# Nanobody substitutions against a bacterial glutathione S-transferase

The target was a bacterial glutathione S-transferase.

Target sequence: MSKIYHIIKAQDWKEAQKVGTYAPESLKNEGFIHFSKADQILGVANSFYKNQNDLLILRVDPDKLKAELKIEPPLEAPMSGVLFPHLYGELNLDAVEGSVNFTMNEDGLFELPADLIG

Starting nanobody (VHH), numbered sequentially rather than by an antibody scheme: EVQLVESGGGLVQPGRSLTLSCAASGFTVSDAAMGWYRQAPGKQRELVAAIWFESKNSADSVKGRFTISRDNAKNSIYLQMNSLRPEDTALYYCAAFMFPINRQYWGQGTQVTVSS

Folding the sequences together gives this model.
Amino acid sequence: MSKIYHIIKAQDWKEAQKVGTYAPESLKNEGFIHFSKADQILGVANSFYKNQNDLLILRVDPDKLKAELKIEPPLEAPMSGVLFPHLYGELNLDAVEGSVNFTMNEDGLFELPADLIG
Amino acid sequence: EVQLVESGGGLVQPGRSLTLSCAASGFTVSDAAMGWYRQAPGKQRELVAAIWFESKNSADSVKGRFTISRDNAKNSIYLQMNSLRPEDTALYYCAAFMFPINRQYWGQGTQVTVSS
């Protein structure tokens, strides 16, 4: 199954590694963790993460996830035709294959890191 | 004022092709999740195909036959419909969904009728 991706603050990733699991606020507030398919990363970044710094992208193997993964519309726009991976539980860290820094260019737009997608 | 204007509908024979167009004004199509939806008489409106940045999605019933595309210079989206079947008969709508403000806009629809 194709890899899925998560944009995260570097500080939050560091804290998750200390704790041994990742449970962001979206899990409490929405019931799931937001993920992106490869072809959605830039759309998500440029729509939701503009002007944010110190971001990483996590590359995740969906076959190693312990919680249920659903490919479904966003809650706020159920008729948009856009489907996202949603993880209904904590992210077990052994499913994370790696992380890369994620930054905007001089025009304020995100660009995919060279080594993110194989 | 945001407007979406569909065109290109009509009566076509089964197995033939048709291209729908949706011209947008009041916003830039590359900034939105854009989609084609259809509603047949007595049925619920359903997604046909959607495009958002580089990501595309389409209903299983039209995969391999219908292709959504976007032309940023013309601020338009298109639906190329190949191998049309009678069950594709419906009123086809263009829609735009704006993130993160979560606004949505709909066109008036263009009728596609597939019949011998």
């Amino acid at each position: 199954m194709s890899k899925i991706y998560h944009i995260i603050k570097a500080q939050d990733w560091k804290e998750a590694q200390k704790v041994g699991t990742y449970a962001p606020e979206s899990l409490k507030n929405e019931g799931f963790i937001h993920f992106s398919k490869a072809d959605q990363i830039l759309g998500v970044a440029n729509s939701f993460y503009k002007n944010q710094n110190d971001l990483l992208i996590l590359r995740v193997d969906p076959d190693k996830l312990k919680a249920e993964l659903k490919i479904e519309p966003p809650l706020e726009a159920p008729m948009s035709g856009v489907l996202f991976p949603h993880l209904y539980g904590e992210l077990n860290l052994d499913a994370v294959e790696g992380s890369v820094n994620f930054t905007m260019n001089e025009d304020g737009l995100f660009e995919l890191p060279a080594d993110l997608i194989g | 004022e945001v407007q979406l204007v569909e065109s290109g509908g009509g009566l076509v024979q089964p197995g033939r092709s048709l291209t729908l167009s949706c011209a947008a004004s009041g916003f830039t199509v590359s900034d939105a999740a854009m989609g084609w939806y259809r509603q047949a008489p007595g049925k619920q409106r359903e997604l046909v195909a959607a495009i958002w940045f580089e990501s595309k999605n389409s209903a299983d019933s039209v995969k391999g036959r219908f292709t959504i595309s976007r032309d940023n210079a013309k601020n338009s989206i298109y639906l190329q419909m190949n191998s049309l079947r009678p069950e594709d008969t419906a009123l086809y709508y263009c829609a735009a969904f704006m993130f993160p403000i979560n606004r949505q806009y709909w066109g008036q629809g263009t009728q596609v009728t597939v019949s011998s």

All structures and binding outcomes described here were computed predictions, not measurements.

## CDR3 and CDR2 along the target's Met79–Leu83 loop

The first mutant carried F97L in CDR3 and was predicted to bind more weakly than the starting design. Binder Phe97 had rested against target Met79 and Ser80, whereas with leucine the complex could not be modelled reliably. The broad aromatic ring may have covered this loop in a way the smaller side chain could not. The starting design remained the current lead.

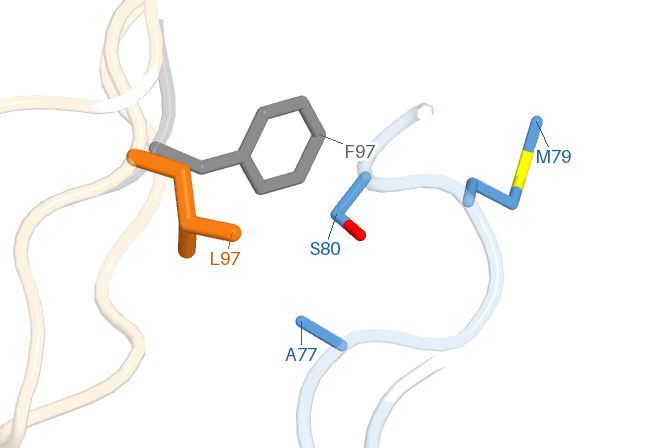
F97L beside target Ala77, Met79 and Ser80, with the old side chain in gray, the new one in orange and target residues in blue. These views use one predicted model apiece and draw its polar contacts as dashes; the text follows the consensus of the predictions, so the two can differ.

N57T, in CDR2, was expected to hurt binding and was dropped. Binder Asn57 had hydrogen-bonded to the backbone of target Gly81 and lain against Leu83. The mutant gave no trustworthy placement, but threonine's shorter reach plausibly left that backbone bond unmade.

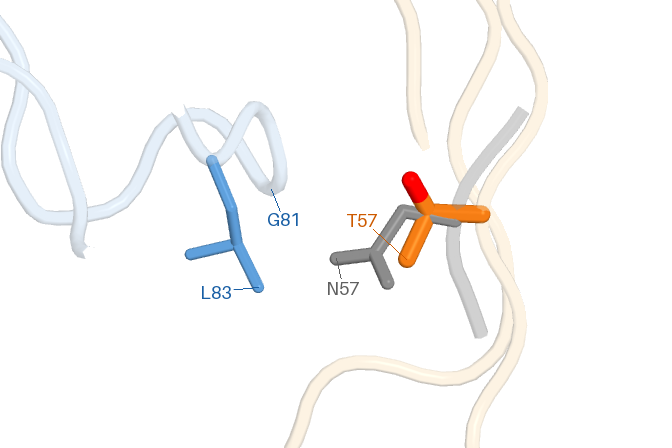
N57T with target Gly81 and Leu83.

## CDR2 at the target helix

The CDR2 substitution F53Y was predicted to be beneficial. Binder Phe53 had contacted Gly43 in the target helix, and Tyr53 kept that contact while also reaching Leu42. Glycine leaves a flat patch on a helix that suits an aromatic ring, and tyrosine probably preserved this fit while covering more surface. The mutant became the current lead.

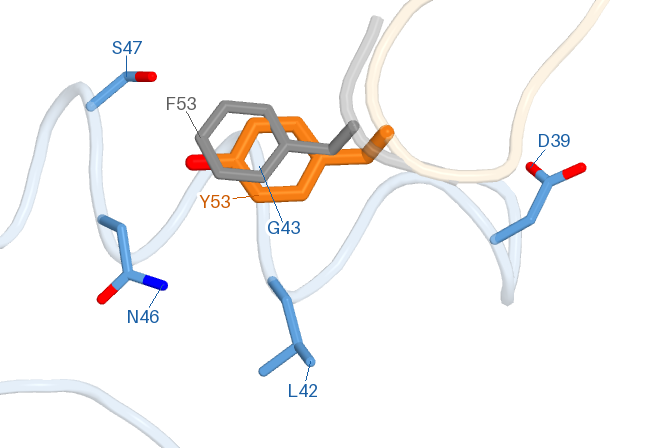
F53Y with target Asp39, Leu42, Gly43, Asn46 and Ser47.

## CDR3 and CDR1 around target Phe48 and Pro74–Val82

With F99I in CDR3, the nanobody was less likely to bind than the current lead, by the model. Binder Phe99 had nestled among target Phe48, Pro74, Ala77 and Val82, of which Ile99 retained only Phe48 and Ala77. Binder Asn102 also lost its hydrogen bond to the target Glu76 backbone. Hydrophobicity alone seemed insufficient without the span of the ring, and Phe99 stayed.

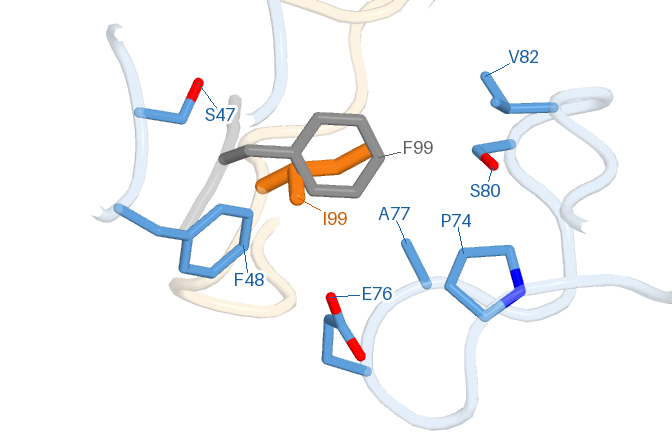
F99I among target residues including Phe48, Pro74, Ala77 and Val82.

N102Y, also in CDR3, was predicted to be neutral. Binder Asn102 had touched target Glu76 and Ala77 and hydrogen-bonded to the Glu76 backbone. Tyr102 gave up the bond but kept both neighbours and added target Phe48, while binder Phe99 lost touch with Pro74 and Ala77. Gains and losses apparently cancelled, and the substitution was not carried forward.

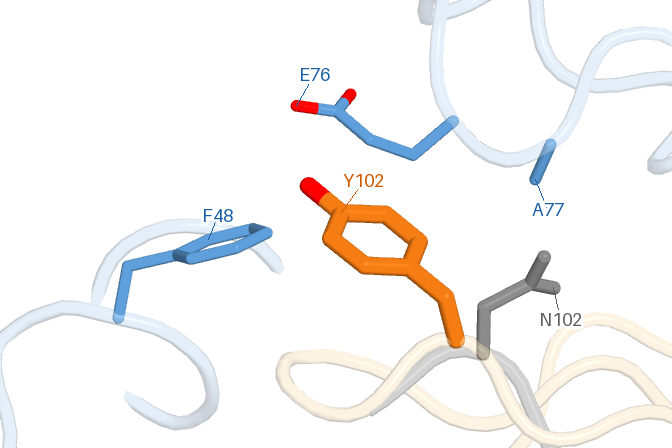
N102Y with target Phe48, Glu76 and Ala77.

In CDR1, A33N was predicted to be deleterious. Binder Ala33 had only grazed target Ser80 and Val82. Asn33 formed a hydrogen bond to the Ser80 backbone, and binder Glu54 gained contact with target Asp39, so the contacts did not explain the decline. One possibility was that housing a larger, polar group cost more than the bond returned. Alanine was retained.

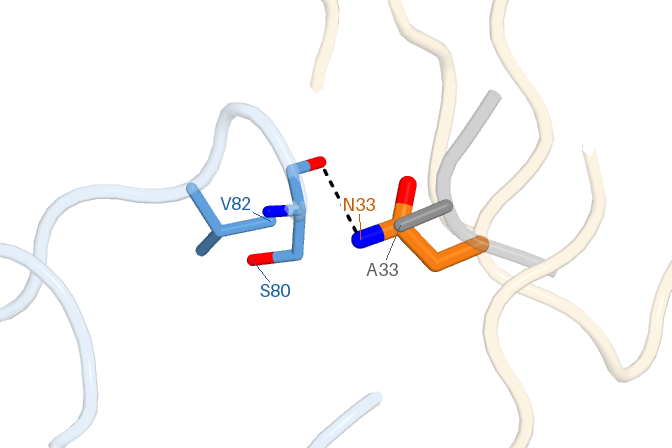
A33N with target Ser80 and Val82.

## CDR2 around target Asp39–Gly43

The S55Q mutant, altered in CDR2, was predicted to bind much more weakly and was set aside. Binder Ser55 had sat against target Asp39. Gln55 kept that contact and also touched and hydrogen-bonded to target Gln40. These additions gave no account of so large a loss, although a long, flexible side chain may have been costly to fix in place here.

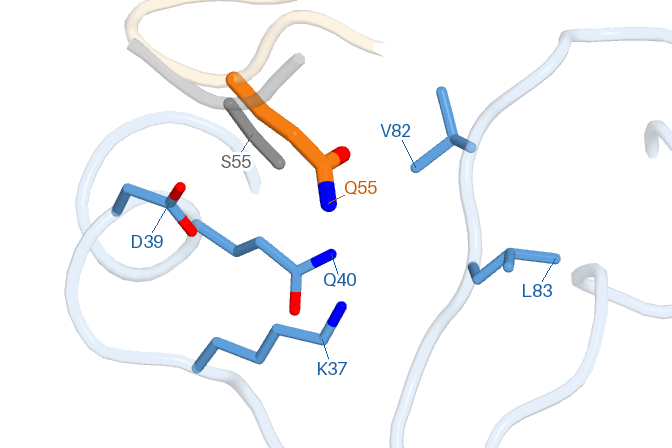
S55Q near target Lys37, Asp39, Gln40, Val82 and Leu83.

Y53T was expected to hurt relative to the current lead. Binder Thr53 made a hydrogen bond to the backbone of target Asp39, but the tyrosine's contacts with Leu42 and Gly43 disappeared. A small polar group appeared to be a poor exchange for a ring lying on the helix, and Tyr53 was kept.

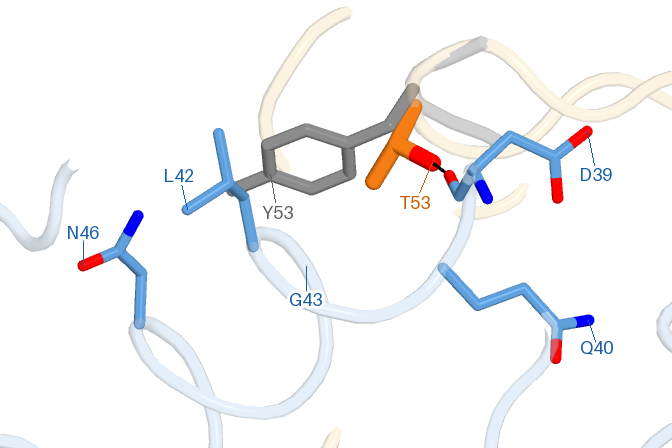
Y53T with target Asp39, Gln40, Leu42, Gly43 and Asn46.

By the model, S55T made binding less likely. Like serine, binder Thr55 touched target Asp39, and it added hydrogen bonds to that residue's side chain and backbone. The contacts again left the result unexplained. Threonine's branching next to the backbone might have strained this stretch of CDR2. The current lead was unchanged.

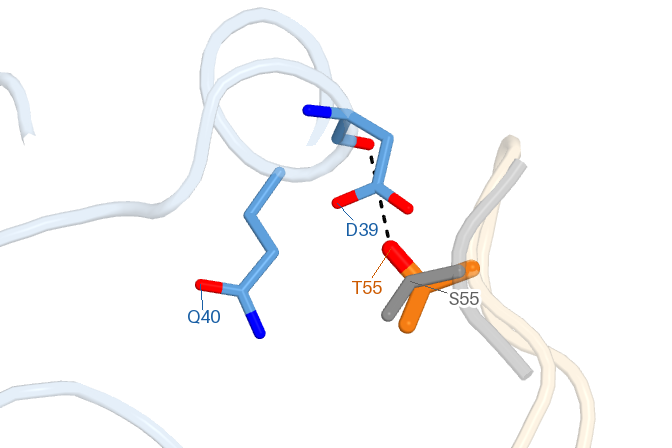
S55T with target Asp39 and Gln40.

Y53N was predicted to be strongly deleterious and was discarded. Where binder Tyr53 had covered target Leu42 and Gly43, the asparagine mutant yielded no dependable complex to inspect. As with threonine, removal of the aromatic surface was the likely cause.

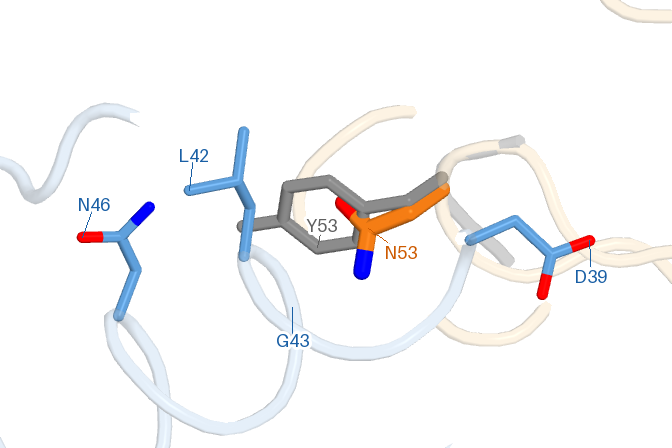
Y53N with target Asp39, Leu42, Gly43 and Asn46.

## CDR3 beside target Glu76

Weaker binding was predicted for the CDR3 substitution N102K. Binder Lys102 only brushed target Glu76, losing asparagine's backbone hydrogen bond and its contact with Ala77. Binder Phe99 picked up a contact with Glu76, evidently without compensating. Although lysine and glutamate carry opposite charges, no salt bridge appeared, suggesting that close fit mattered more here than charge. Asn102 stayed.

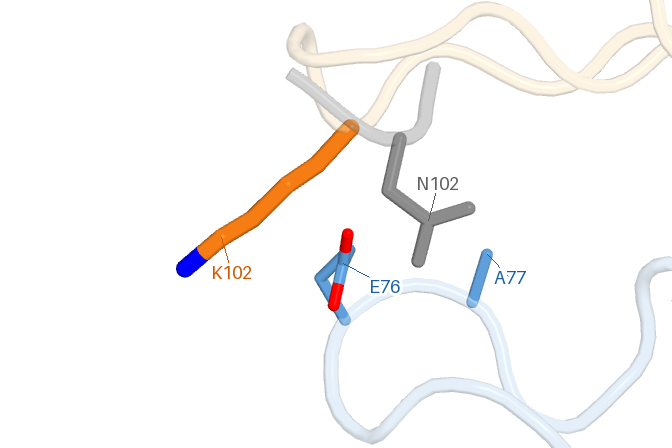
N102K with target Glu76 and Ala77.

## CDR2 beside target Asp39

E54G, in CDR2, was expected to help binding. Binder Glu54 had made only marginal contact with target Asp39, whereas Gly54 formed a backbone-to-backbone hydrogen bond with it. Glycine's conformational freedom may have let the loop settle closer, and removing a carboxylate near Asp39 may have eased repulsion. The mutant could not separate these effects. It became the current lead, carrying F53Y and E54G.

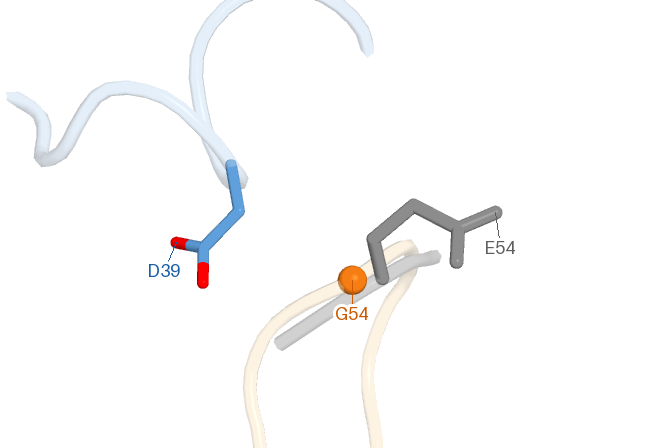
E54G with target Asp39.

## CDR3 and CDR1 around target Met79–Val82

The CDR3 mutant Q104W was far less likely to bind than the current lead, by the model, and was not kept. Binder Gln104 had made no consistent contact with the target, and the tryptophan version could not be placed with confidence. No lost contact explained this, though the bulky indole might have crowded the interface or reshaped CDR3.

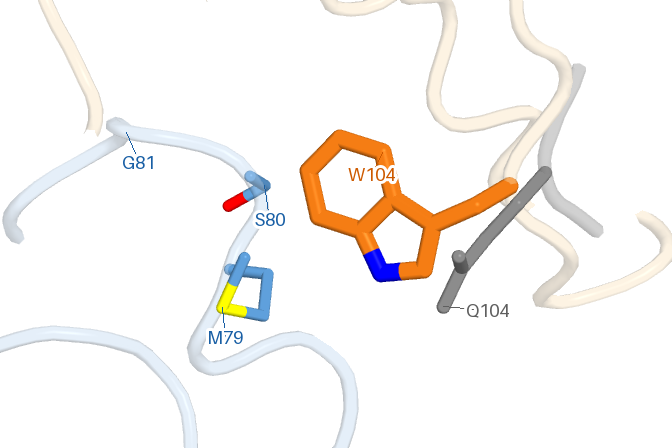
Q104W laid onto the earlier design's pose, with target Met79, Ser80 and Gly81.

A33V, in CDR1, was predicted to weaken binding. Binder Val33 turned alanine's glancing approach to target Val82 into a full contact, but other interactions shifted. Binder Tyr37 gained contact with target Met79, and binder Ser55 touched and hydrogen-bonded to target Asp39. Meanwhile, binder Trp52 lost contact with target Gln40, and binder Tyr37 and Gly54 lost their bonds to the backbones of target Ser80 and Asp39, respectively. Together with A33N, this suggested that extra bulk here disturbed the surrounding fit. Ala33 stayed.

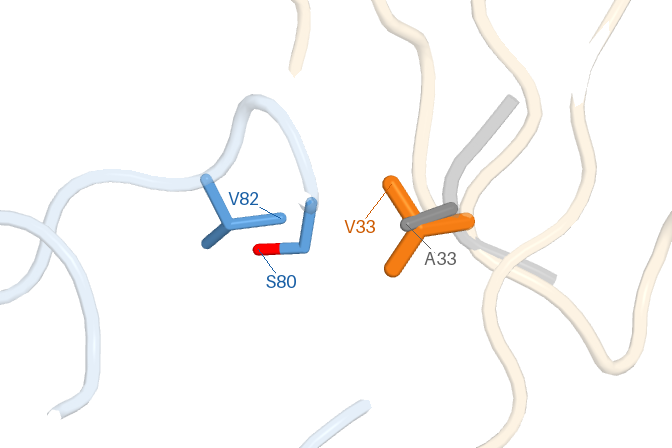
A33V with target Ser80 and Val82.

F97L was tried again, now on the current lead, and was expected to hurt severely. Binder Phe97 had still lain against target Met79 and Ser80, and leucine again left the binding arrangement uncertain. The CDR2 changes had apparently not made this ring dispensable, and it was retained.

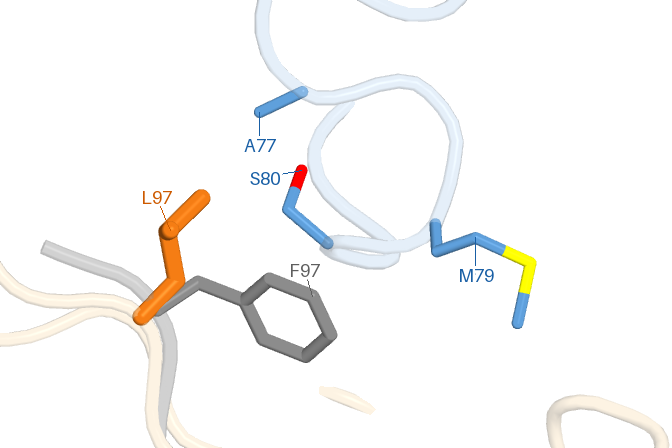
F97L laid onto the earlier design's pose, with target Ala77, Met79 and Ser80.

## CDR2 along target Lys37–Gly43

The S55D mutant was predicted to bind more tightly. In the current lead, binder Ser55 had touched target Gln40. Asp55 formed a salt bridge with target Lys37, contacted Asp39 and Gln40, and hydrogen-bonded to Gln40, while binder framework Trp106 gained contact with target Met79. Glutamine and threonine had also added hydrogen bonds here without benefit, so the charge pairing seemed the likeliest advantage. Those mutants had still carried Glu54, however, which made the comparison imperfect. S55D joined the current lead.

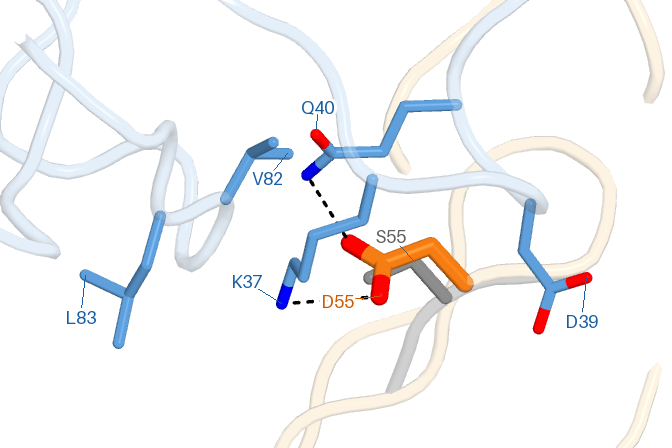
S55D with target Lys37, Asp39, Gln40, Val82 and Leu83.

For Y53V, the prediction was strongly deleterious. Binder Val53 only skimmed target Asp39 and Gly43, in place of tyrosine's firmer contact with Leu42 and Gly43. A small hydrophobic residue thus failed to replace the ring, as the small polar ones had, pointing to size and flat shape as the useful properties. The substitution was dropped.

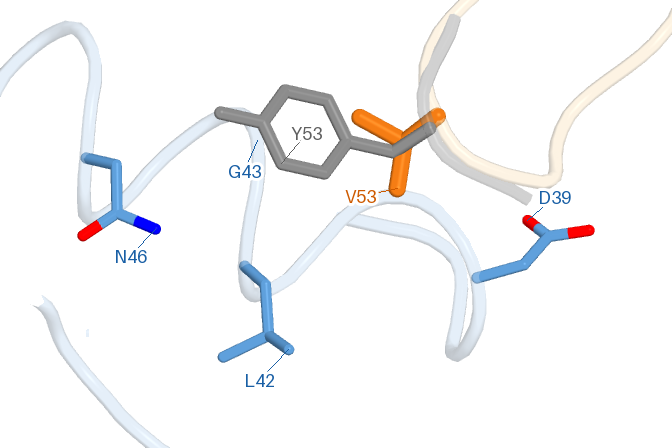
Y53V with target Asp39, Leu42, Gly43 and Asn46.

## The whole interface

The best design carried F53Y, E54G and S55D, all in CDR2. It was predicted to bind much more tightly than the starting nanobody, and its interface was modelled with confidence.

Final sequence: EVQLVESGGGLVQPGRSLTLSCAASGFTVSDAAMGWYRQAPGKQRELVAAIWYGDKNSADSVKGRFTISRDNAKNSIYLQMNSLRPEDTALYYCAAFMFPINRQYWGQGTQVTVSS

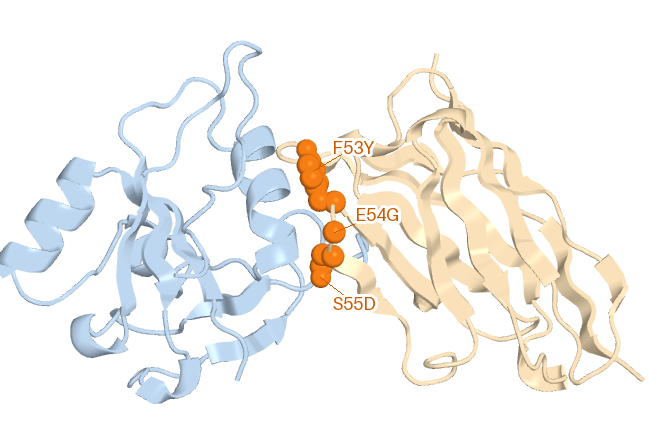
The final complex, with the target in pale blue, the binder in pale orange and the side chains that differ from the start as orange spheres.

Along the target's Lys37–Gly43 stretch, the predictions favored an aromatic ring at binder position 53, with tyrosine ahead of phenylalanine, to cover Leu42 and Gly43. They favored glycine at 54, bonded to the Asp39 backbone, and a short acidic side chain at 55, paired with Lys37 and hydrogen-bonded to Gln40.

Across the target's Pro74–Leu83 loop and nearby Phe48, they favored binder Phe97 and Phe99 over the aliphatic replacements tried, and Asn57 bonded to the Gly81 backbone. Binder position 102 accepted asparagine or tyrosine, both of which lay against target Glu76 and Ala77. Binder Trp52 spanned helix and loop, and Tyr37, Leu47, Ala50, Pro100 and Trp106 completed the modelled interface, although none of these was varied.

The predictions disfavored small side chains at binder position 53, enlargement of Ala33, glutamine or threonine at 55, threonine at 57, lysine at 102 and tryptophan at 104. An added hydrogen bond alone was a poor guide to predicted benefit. The favored designs kept their aromatic contacts and fitted compact residues against the start of the target helix.